# Fitting a nanobody to the loops of a B30.2/SPRY domain

A site made mostly of loops asks a binder to satisfy several kinds of chemistry at once. This one, on a B30.2/SPRY domain-containing protein from Streblomastix strix, mixes carboxylates, aromatic rings and exposed backbone, and any polar group that loses its water on binding needs a new partner. All structures and outcomes here are computed, so a change in binding is a prediction and not a measurement.

Target sequence: MSVPTEFNVIGGLPGLGPDIMLEVLSECRLISNAVQFVGVNKKTLNIKNHARFFKIIETLNYPISIINNDPSEIVFSDIDGIMKKISKKNDEWITVSLTQILENGIWQMEAEFNNSSDWAVVGIVRDTYNIFAGAHPCLNPHHNLMVSYGMRDFRQFMGNGKIYYKGIGTLGNIAYKDNQKIKAEFDSEKGTVIFSVDGVQQPVYVRGINEKVRFFIYIYKSQTSCTIRSLKKLIAPTTKHVANEIAVQW

Starting nanobody: QVQLQESGGGLVQAGGSLRLSCAASEHLFSRSSFGWFRQAPGKEREFVAAINWNGSITYYADSVKGRFTISRDNAKRTQYLQMSSLKPEDTAVYYCAARLGRKAYPGEYYYEYWGQGTQVTVSS

In silico complex, binder last:
Amino acid sequence: MSVPTEFNVIGGLPGLGPDIMLEVLSECRLISNAVQFVGVNKKTLNIKNHARFFKIIETLNYPISIINNDPSEIVFSDIDGIMKKISKKNDEWITVSLTQILENGIWQMEAEFNNSSDWAVVGIVRDTYNIFAGAHPCLNPHHNLMVSYGMRDFRQFMGNGKIYYKGIGTLGNIAYKDNQKIKAEFDSEKGTVIFSVDGVQQPVYVRGINEKVRFFIYIYKSQTSCTIRSLKKLIAPTTKHVANEIAVQW
Amino acid sequence: QVQLQESGGGLVQAGGSLRLSCAASEHLFSRSSFGWFRQAPGKEREFVAAINWNGSITYYADSVKGRFTISRDNAKRTQYLQMSSLKPEDTAVYYCAARLGRKAYPGEYYYEYWGQGTQVTVSS
Repeated sequence: MSVPTEFNVIGGLPGLGPDIMLEVLSECRLISNAVQFVGVNKKTLNIKNHARFFKIIETLNYPISIINNDPSEIVFSDIDGIMKKISKKNDEWITVSLTQILENGIWQMEAEFNNSSDWAVVGIVRDTYNIFAGAHPCLNPHHNLMVSYGMRDFRQFMGNGKIYYKGIGTLGNIAYKDNQKIKAEFDSEKGTVIFSVDGVQQPVYVRGINEKVRFFIYIYKSQTSCTIRSLKKLIAPTTKHVANEIAVQW
Repeated sequence: QVQLQESGGGLVQAGGSLRLSCAASEHLFSRSSFGWFRQAPGKEREFVAAINWNGSITYYADSVKGRFTISRDNAKRTQYLQMSSLKPEDTAVYYCAARLGRKAYPGEYYYEYWGQGTQVTVSS
């Protein structure tokens, strides 16, 4: 690892100062690897007492795992050891959730769509709901257990960036497009999910979430892909109250 | 707005036959699988038959197997329900349904588009 002898970790982690151990931790990229590193010995375990530890953990990703409820229609691929790409085979409704249960803390997912023809959704679903193969998030009964933030050309349900829930679409958010970064931030203490597009917070949000949820996505067209770029547990929210905010009650 | 339009309903004697038609726009038809559902007075809507996007796979409710046949004609942009050996229990409003997907399913919650329905009355 190091060109001078003090950078060669073969001789042992106990020989490293806390600053070098924190640099090793910052290279882990995944929270599970960081947990393993911190637990190696007493000296690495003490790193969690450093002020820098919390800043480094804030940048680490959680593993992205997705429930494949329709193996005949989608293929998963790993990108960069962090991101997960969902690729479509045919024109078919695909609604799939991540496996991570959002129950404590503040959670953020970032997603990006390609070749969607504006058939794309990011949202949340009740933890205990088993999404059927062939389900559409805006049809009964699914829309009672799922909130959807859709793209522009969702002519019947989610057009023009609507937040859709329980048969009602709420306007105010932008109609995001392919290759834009869509963030969903769930705050378990406030009971909210708030969306951002390319770093711009959207005014229509969901409140009153007092149960466990999961993130989900929907895609339809052949050749569409969705890349889940990150899944993070944050120390502090990145969203705030905005003057024109509109609440959708969960 | 894409529409589905049923036709062919009416009054028929028990043991008789009737053919229902459901026309769709070219855009909807070529991208859809279809279903037929029915609702008798005071009862919940129930599945009758479904057909996938190219007609290769069909599903039938147990109560109609062997008597009803679902089909589709891509040139006419129409799907059909051929009903034979009709019984008074088949009396209901029949609904055409479509979903924008290749697979057909035997449940009403899979279908996005619905016709207004056509009455079928089977007299004893």

Numbering runs sequentially along each chain, without an antibody scheme. The nanobody approaches mainly through CDR3, which spans the target's acidic D70, E73 and E92, its aromatic W93, W119 and Y220, and the stretch from G134 to P141. Each variant is compared with the reference, the best design up to that point.

## 1. G101D

For the G101D variant, we'd expect much weaker binding than the reference's. The binder's G101, in CDR3, only grazes the target's D91, E92 and Y220, and with aspartate there the complex cannot be placed reliably. A carboxylate beside two acidic residues is probably repelled. The starting design remains the reference.

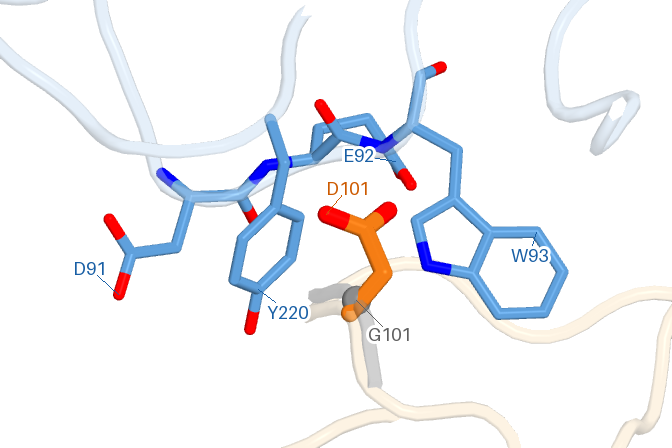
G101D laid onto the earlier design's pose near target D91, E92, W93 and Y220, with the old side chain gray, the new one orange and target residues blue. Each close-up shows one of several predicted models, with close polar atoms joined by dashes; the text follows the consensus of the predictions, so the two can differ.

## 2. K103H

K103H is predicted to destabilize the complex. The binder's K103 forms salt bridges with the target's D70 and E73, hydrogen-bonds to S72, and bonds to E92 through its backbone. The histidine variant has no dependable pose. Shorter and mostly neutral, histidine presumably cannot serve this acidic cluster as a flexible cation does, and lysine stays.

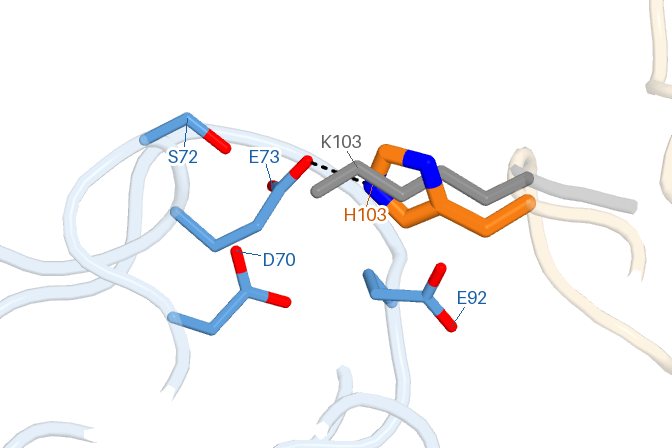
K103H with target D70, S72, E73 and E92.

## 3. Y110Q

The Y110Q variant is modelled as binding less tightly than the reference. The binder's Y110, further along CDR3, lies against the target's G134, where the absence of a side chain lets a ring approach the backbone. Glutamine gives no trustworthy pose, perhaps because it offers too little surface to cover that spot. It is not adopted.

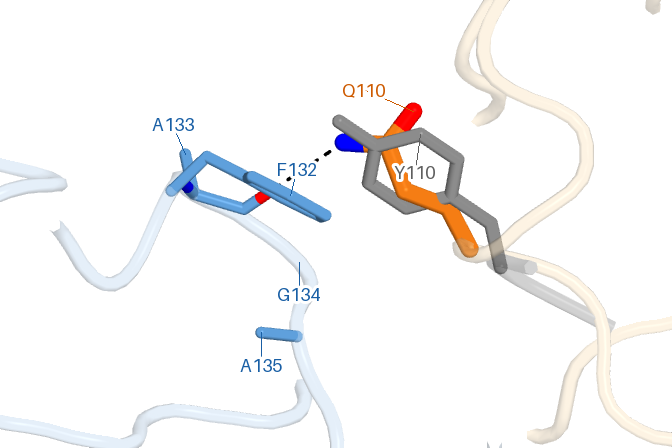
Y110Q with target F132, A133, G134 and A135.

## 4. Y110R

Y110R is predicted to be about neutral for binding. Arginine preserves the contact with the target's G134, reaches F132 and hydrogen-bonds to the backbone of A133. Elsewhere, the binder's Y105 meets A133 and the backbone of its R102 bonds to E92.

Taken with glutamine, this suggests that the position needs a long side chain with a flat end, though not necessarily an aromatic one. The extra contacts bring no clear gain, so tyrosine stays.

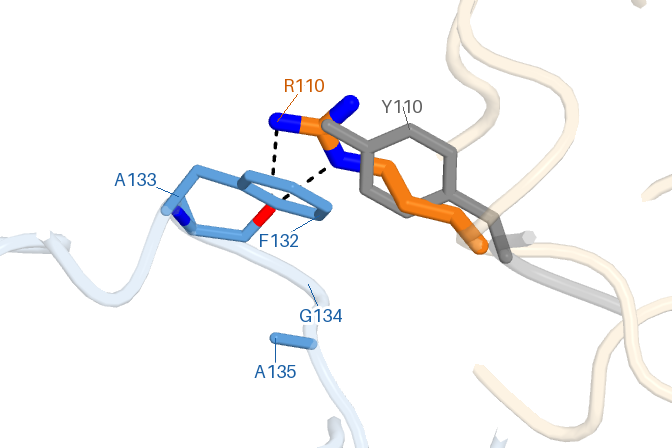
Y110R with target F132, A133, G134 and A135.

## 5. Y105E

The Y105E variant loses a great deal of predicted affinity. The binder's Y105 also rests against the target's G134, and no reliable pose emerges once it is replaced. Glutamate removes the ring and brings negative charge toward a site that includes D70 and E92. Either could be responsible, and the reference is unchanged.

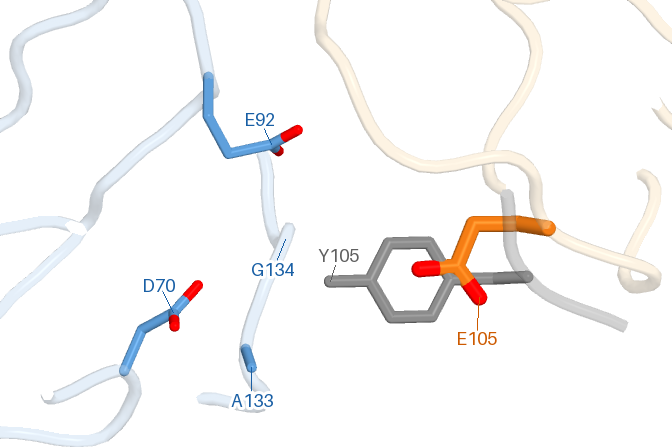
Y105E with target D70, E92, A133 and G134.

## 6. L100G

Set against the reference, L100G comes out better in predicted binding. The binder's L100 nestles against the target's W119 and Y220, while its backbone hydrogen-bonds to W93 and Y220. Glycine keeps only the bond to Y220, and the backbone of the binder's R102 gains one to E92.

Lost hydrophobic contact would normally be a cost, so the contacts alone hardly explain this. Glycine may relieve crowding or let the loop adopt a more suitable backbone conformation. This variant becomes the reference.

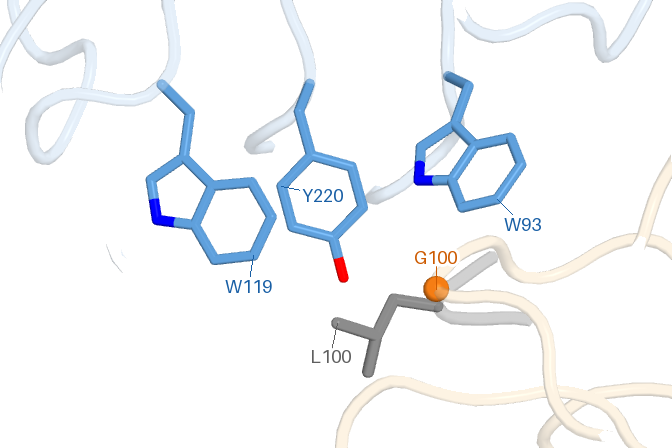
L100G with target W93, W119 and Y220.

## 7. Y113W

With Y113W, we'd expect binding on par with the reference's. The binder's Y113, at the end of CDR3, just brushes the target's R155 and Q156, and tryptophan brushes only Q156. A hydrogen bond also appears between the binder's R102 and the target's N90. The position seems too peripheral for a larger ring to matter, and the substitution is not carried forward.

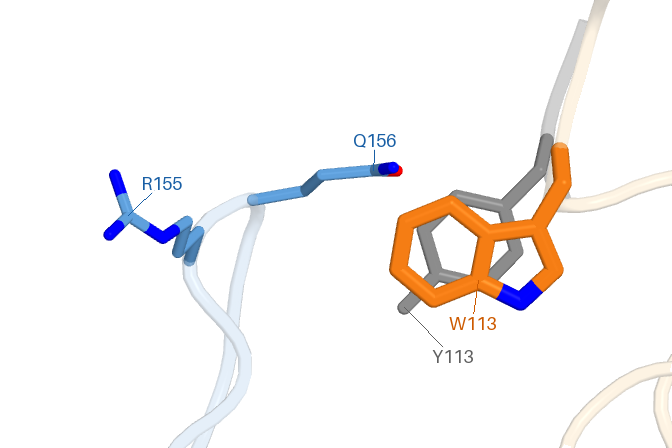
Y113W with target R155 and Q156.

## 8. R99G

R99G is predicted to destabilize the complex severely. The binder's R99 forms a salt bridge with the target's E92, lies against W93 and hydrogen-bonds to the backbone of G134, tying separate loops together. Glycine can supply none of these side-chain interactions, and the variant cannot be positioned with confidence. A second consecutive new glycine may also leave CDR3 too flexible. Arginine stays.

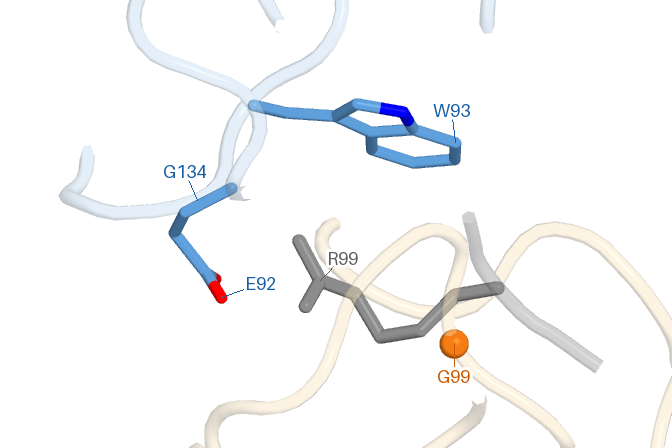
R99G with target E92, W93 and G134.

## 9. G101S

The G101S variant is modelled as binding more tightly than the reference. Where glycine only skims the target's D91, E92 and W93, serine hydrogen-bonds to E92 and the W93 backbone and sits against W93. The binder's R102 trades its contact with N90 for a salt bridge to D91, and its E112 gains one to the target's R155.

A small neutral hydroxyl can donate a hydrogen bond to a carboxylate, which plausibly explains why serine suits a place where aspartate does not. The reference now carries L100G/G101S.

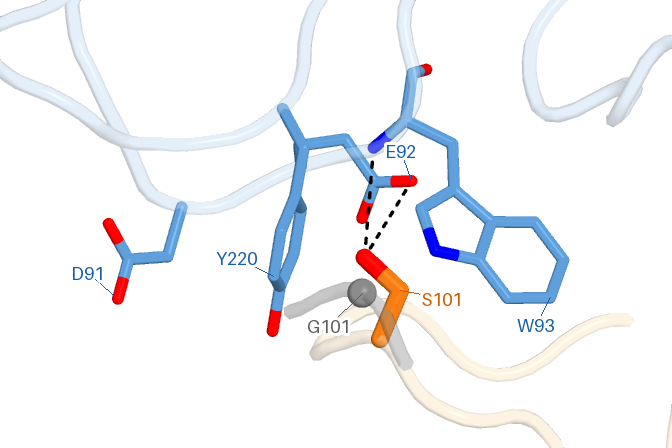
G101S with target D91, E92, W93 and Y220.

## 10. R31W

R31W is predicted to be detrimental to binding. The binder's R31, in CDR1, sits near the target's R155, an apparently unfavorable pairing of positive charges. Tryptophan removes that pairing but makes only glancing contact with R155 and Y220. The contacts do not account for the loss, although arginine's charge might help at longer range against the acidic part of the site. R31 is retained.

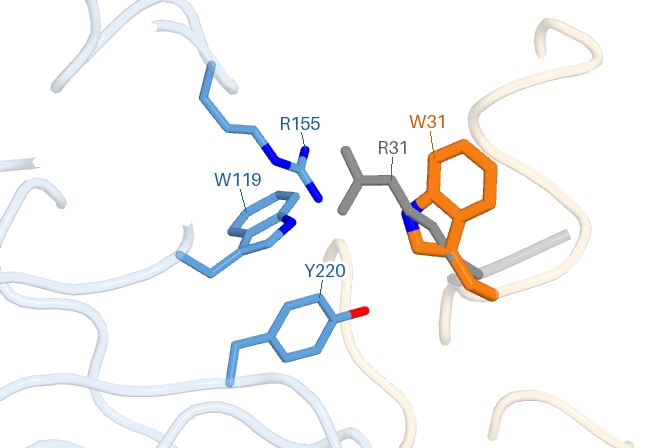
R31W with target W119, R155 and Y220.

## 11. R102K

The R102K variant loses predicted affinity. The binder's R102 both touches the target's D91 and forms a salt bridge with it, whereas lysine only touches it. Positive charge alone is evidently insufficient, and the likely cost is the loss of a direct polar bond to D91. The reference stands.

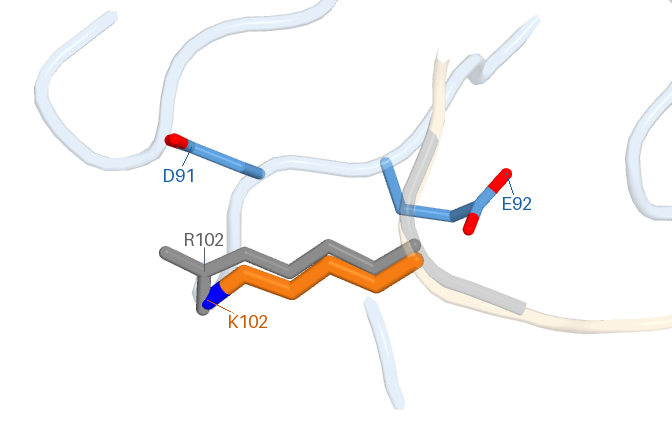
R102K with target D91 and E92.

## 12. G100W

Compared with the reference, G100W is far worse in predicted binding. Tryptophan keeps the backbone hydrogen bond that the binder's G100 makes to the target's W93 in the current reference, and adds contact with W119 and R155. However, the binder's R102 loses its salt bridge to D91, and its R31 now lies near the target's K221 instead of R155.

As with leucine, bulk here seems to cost more than its contacts repay, perhaps by shifting the loop. Glycine stays.

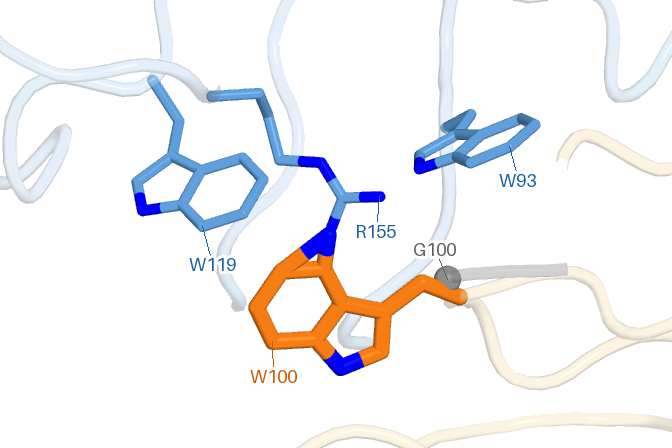
G100W with target W93, W119 and R155.

## 13. R102N

For R102N, we'd expect stronger binding than the reference's. Asparagine gives up the salt bridge but stays against the target's D91, hydrogen-bonding to its backbone and pairing with it main chain to main chain. The binder's S101 also gains a bond to the D91 backbone and contact with E92.

Alongside lysine, this suggests that well-placed bonds to D91 matter more than charge, and that a short amide lets the loops draw together. This variant becomes the reference.

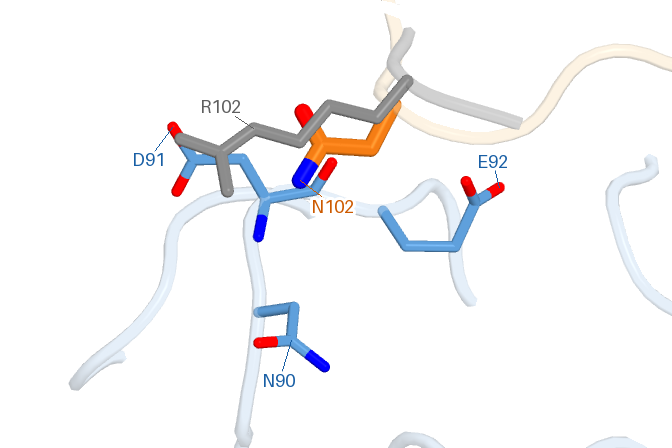
R102N with target N90, D91 and E92.

## 14. Y109I

Y109I is predicted to leave the stability of the complex essentially unchanged. The binder's Y109 leans on the target's P141, and isoleucine keeps that contact while also reaching F132. Either side chain appears to offer enough nonpolar surface, and tyrosine is retained.

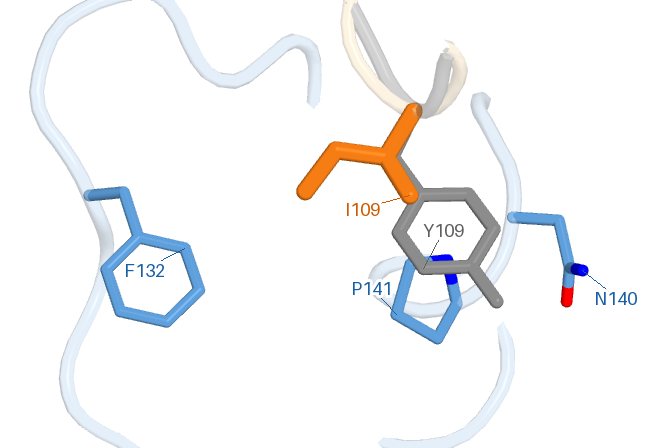
Y109I with target F132, N140 and P141.

## The final design and what the target wants

The best design is L100G/G101S/R102N. Its interface is modelled with confidence, and its predicted binding is far better than the starting nanobody's.

Final sequence: QVQLQESGGGLVQAGGSLRLSCAASEHLFSRSSFGWFRQAPGKEREFVAAINWNGSITYYADSVKGRFTISRDNAKRTQYLQMSSLKPEDTAVYYCAARGSNKAYPGEYYYEYWGQGTQVTVSS

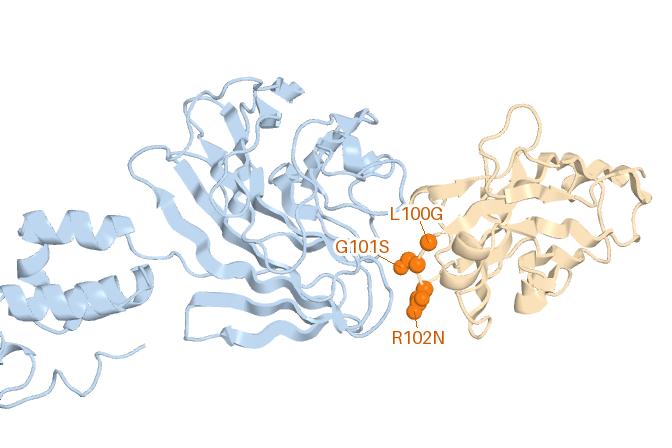
The whole final complex, with the target pale blue, the binder pale orange and the side chains that differ from the start as orange spheres.

The predictions favor a CDR3 with long cations flanking a run of small residues. The binder's R99 links the target's E92, W93 and G134, while its K103 engages D70, S72 and E73. Between them, the preference is for glycine at 100, a small hydrogen-bond donor at 101 and a short amide at 102, which together follow the target's backbone from D91 to W93.

Around the target's G134, the predictions favor broad side chains: tyrosine at binder position 105, and tyrosine or arginine at 110. Positions 109 and 113 tolerate the hydrophobic alternatives tried. The binder's E112 pairs with the target's R155 in the final model, though its contribution is untested.

The substitutions to avoid, by the same predictions, are acids at binder positions 101 and 105, bulk at 100, loss of the cation at 99 or 103, lysine at 102, glutamine at 110 and tryptophan at 31. Added contact does not by itself improve predicted binding here, and the gains come from small residues that appear to let CDR3 fit closely against the target.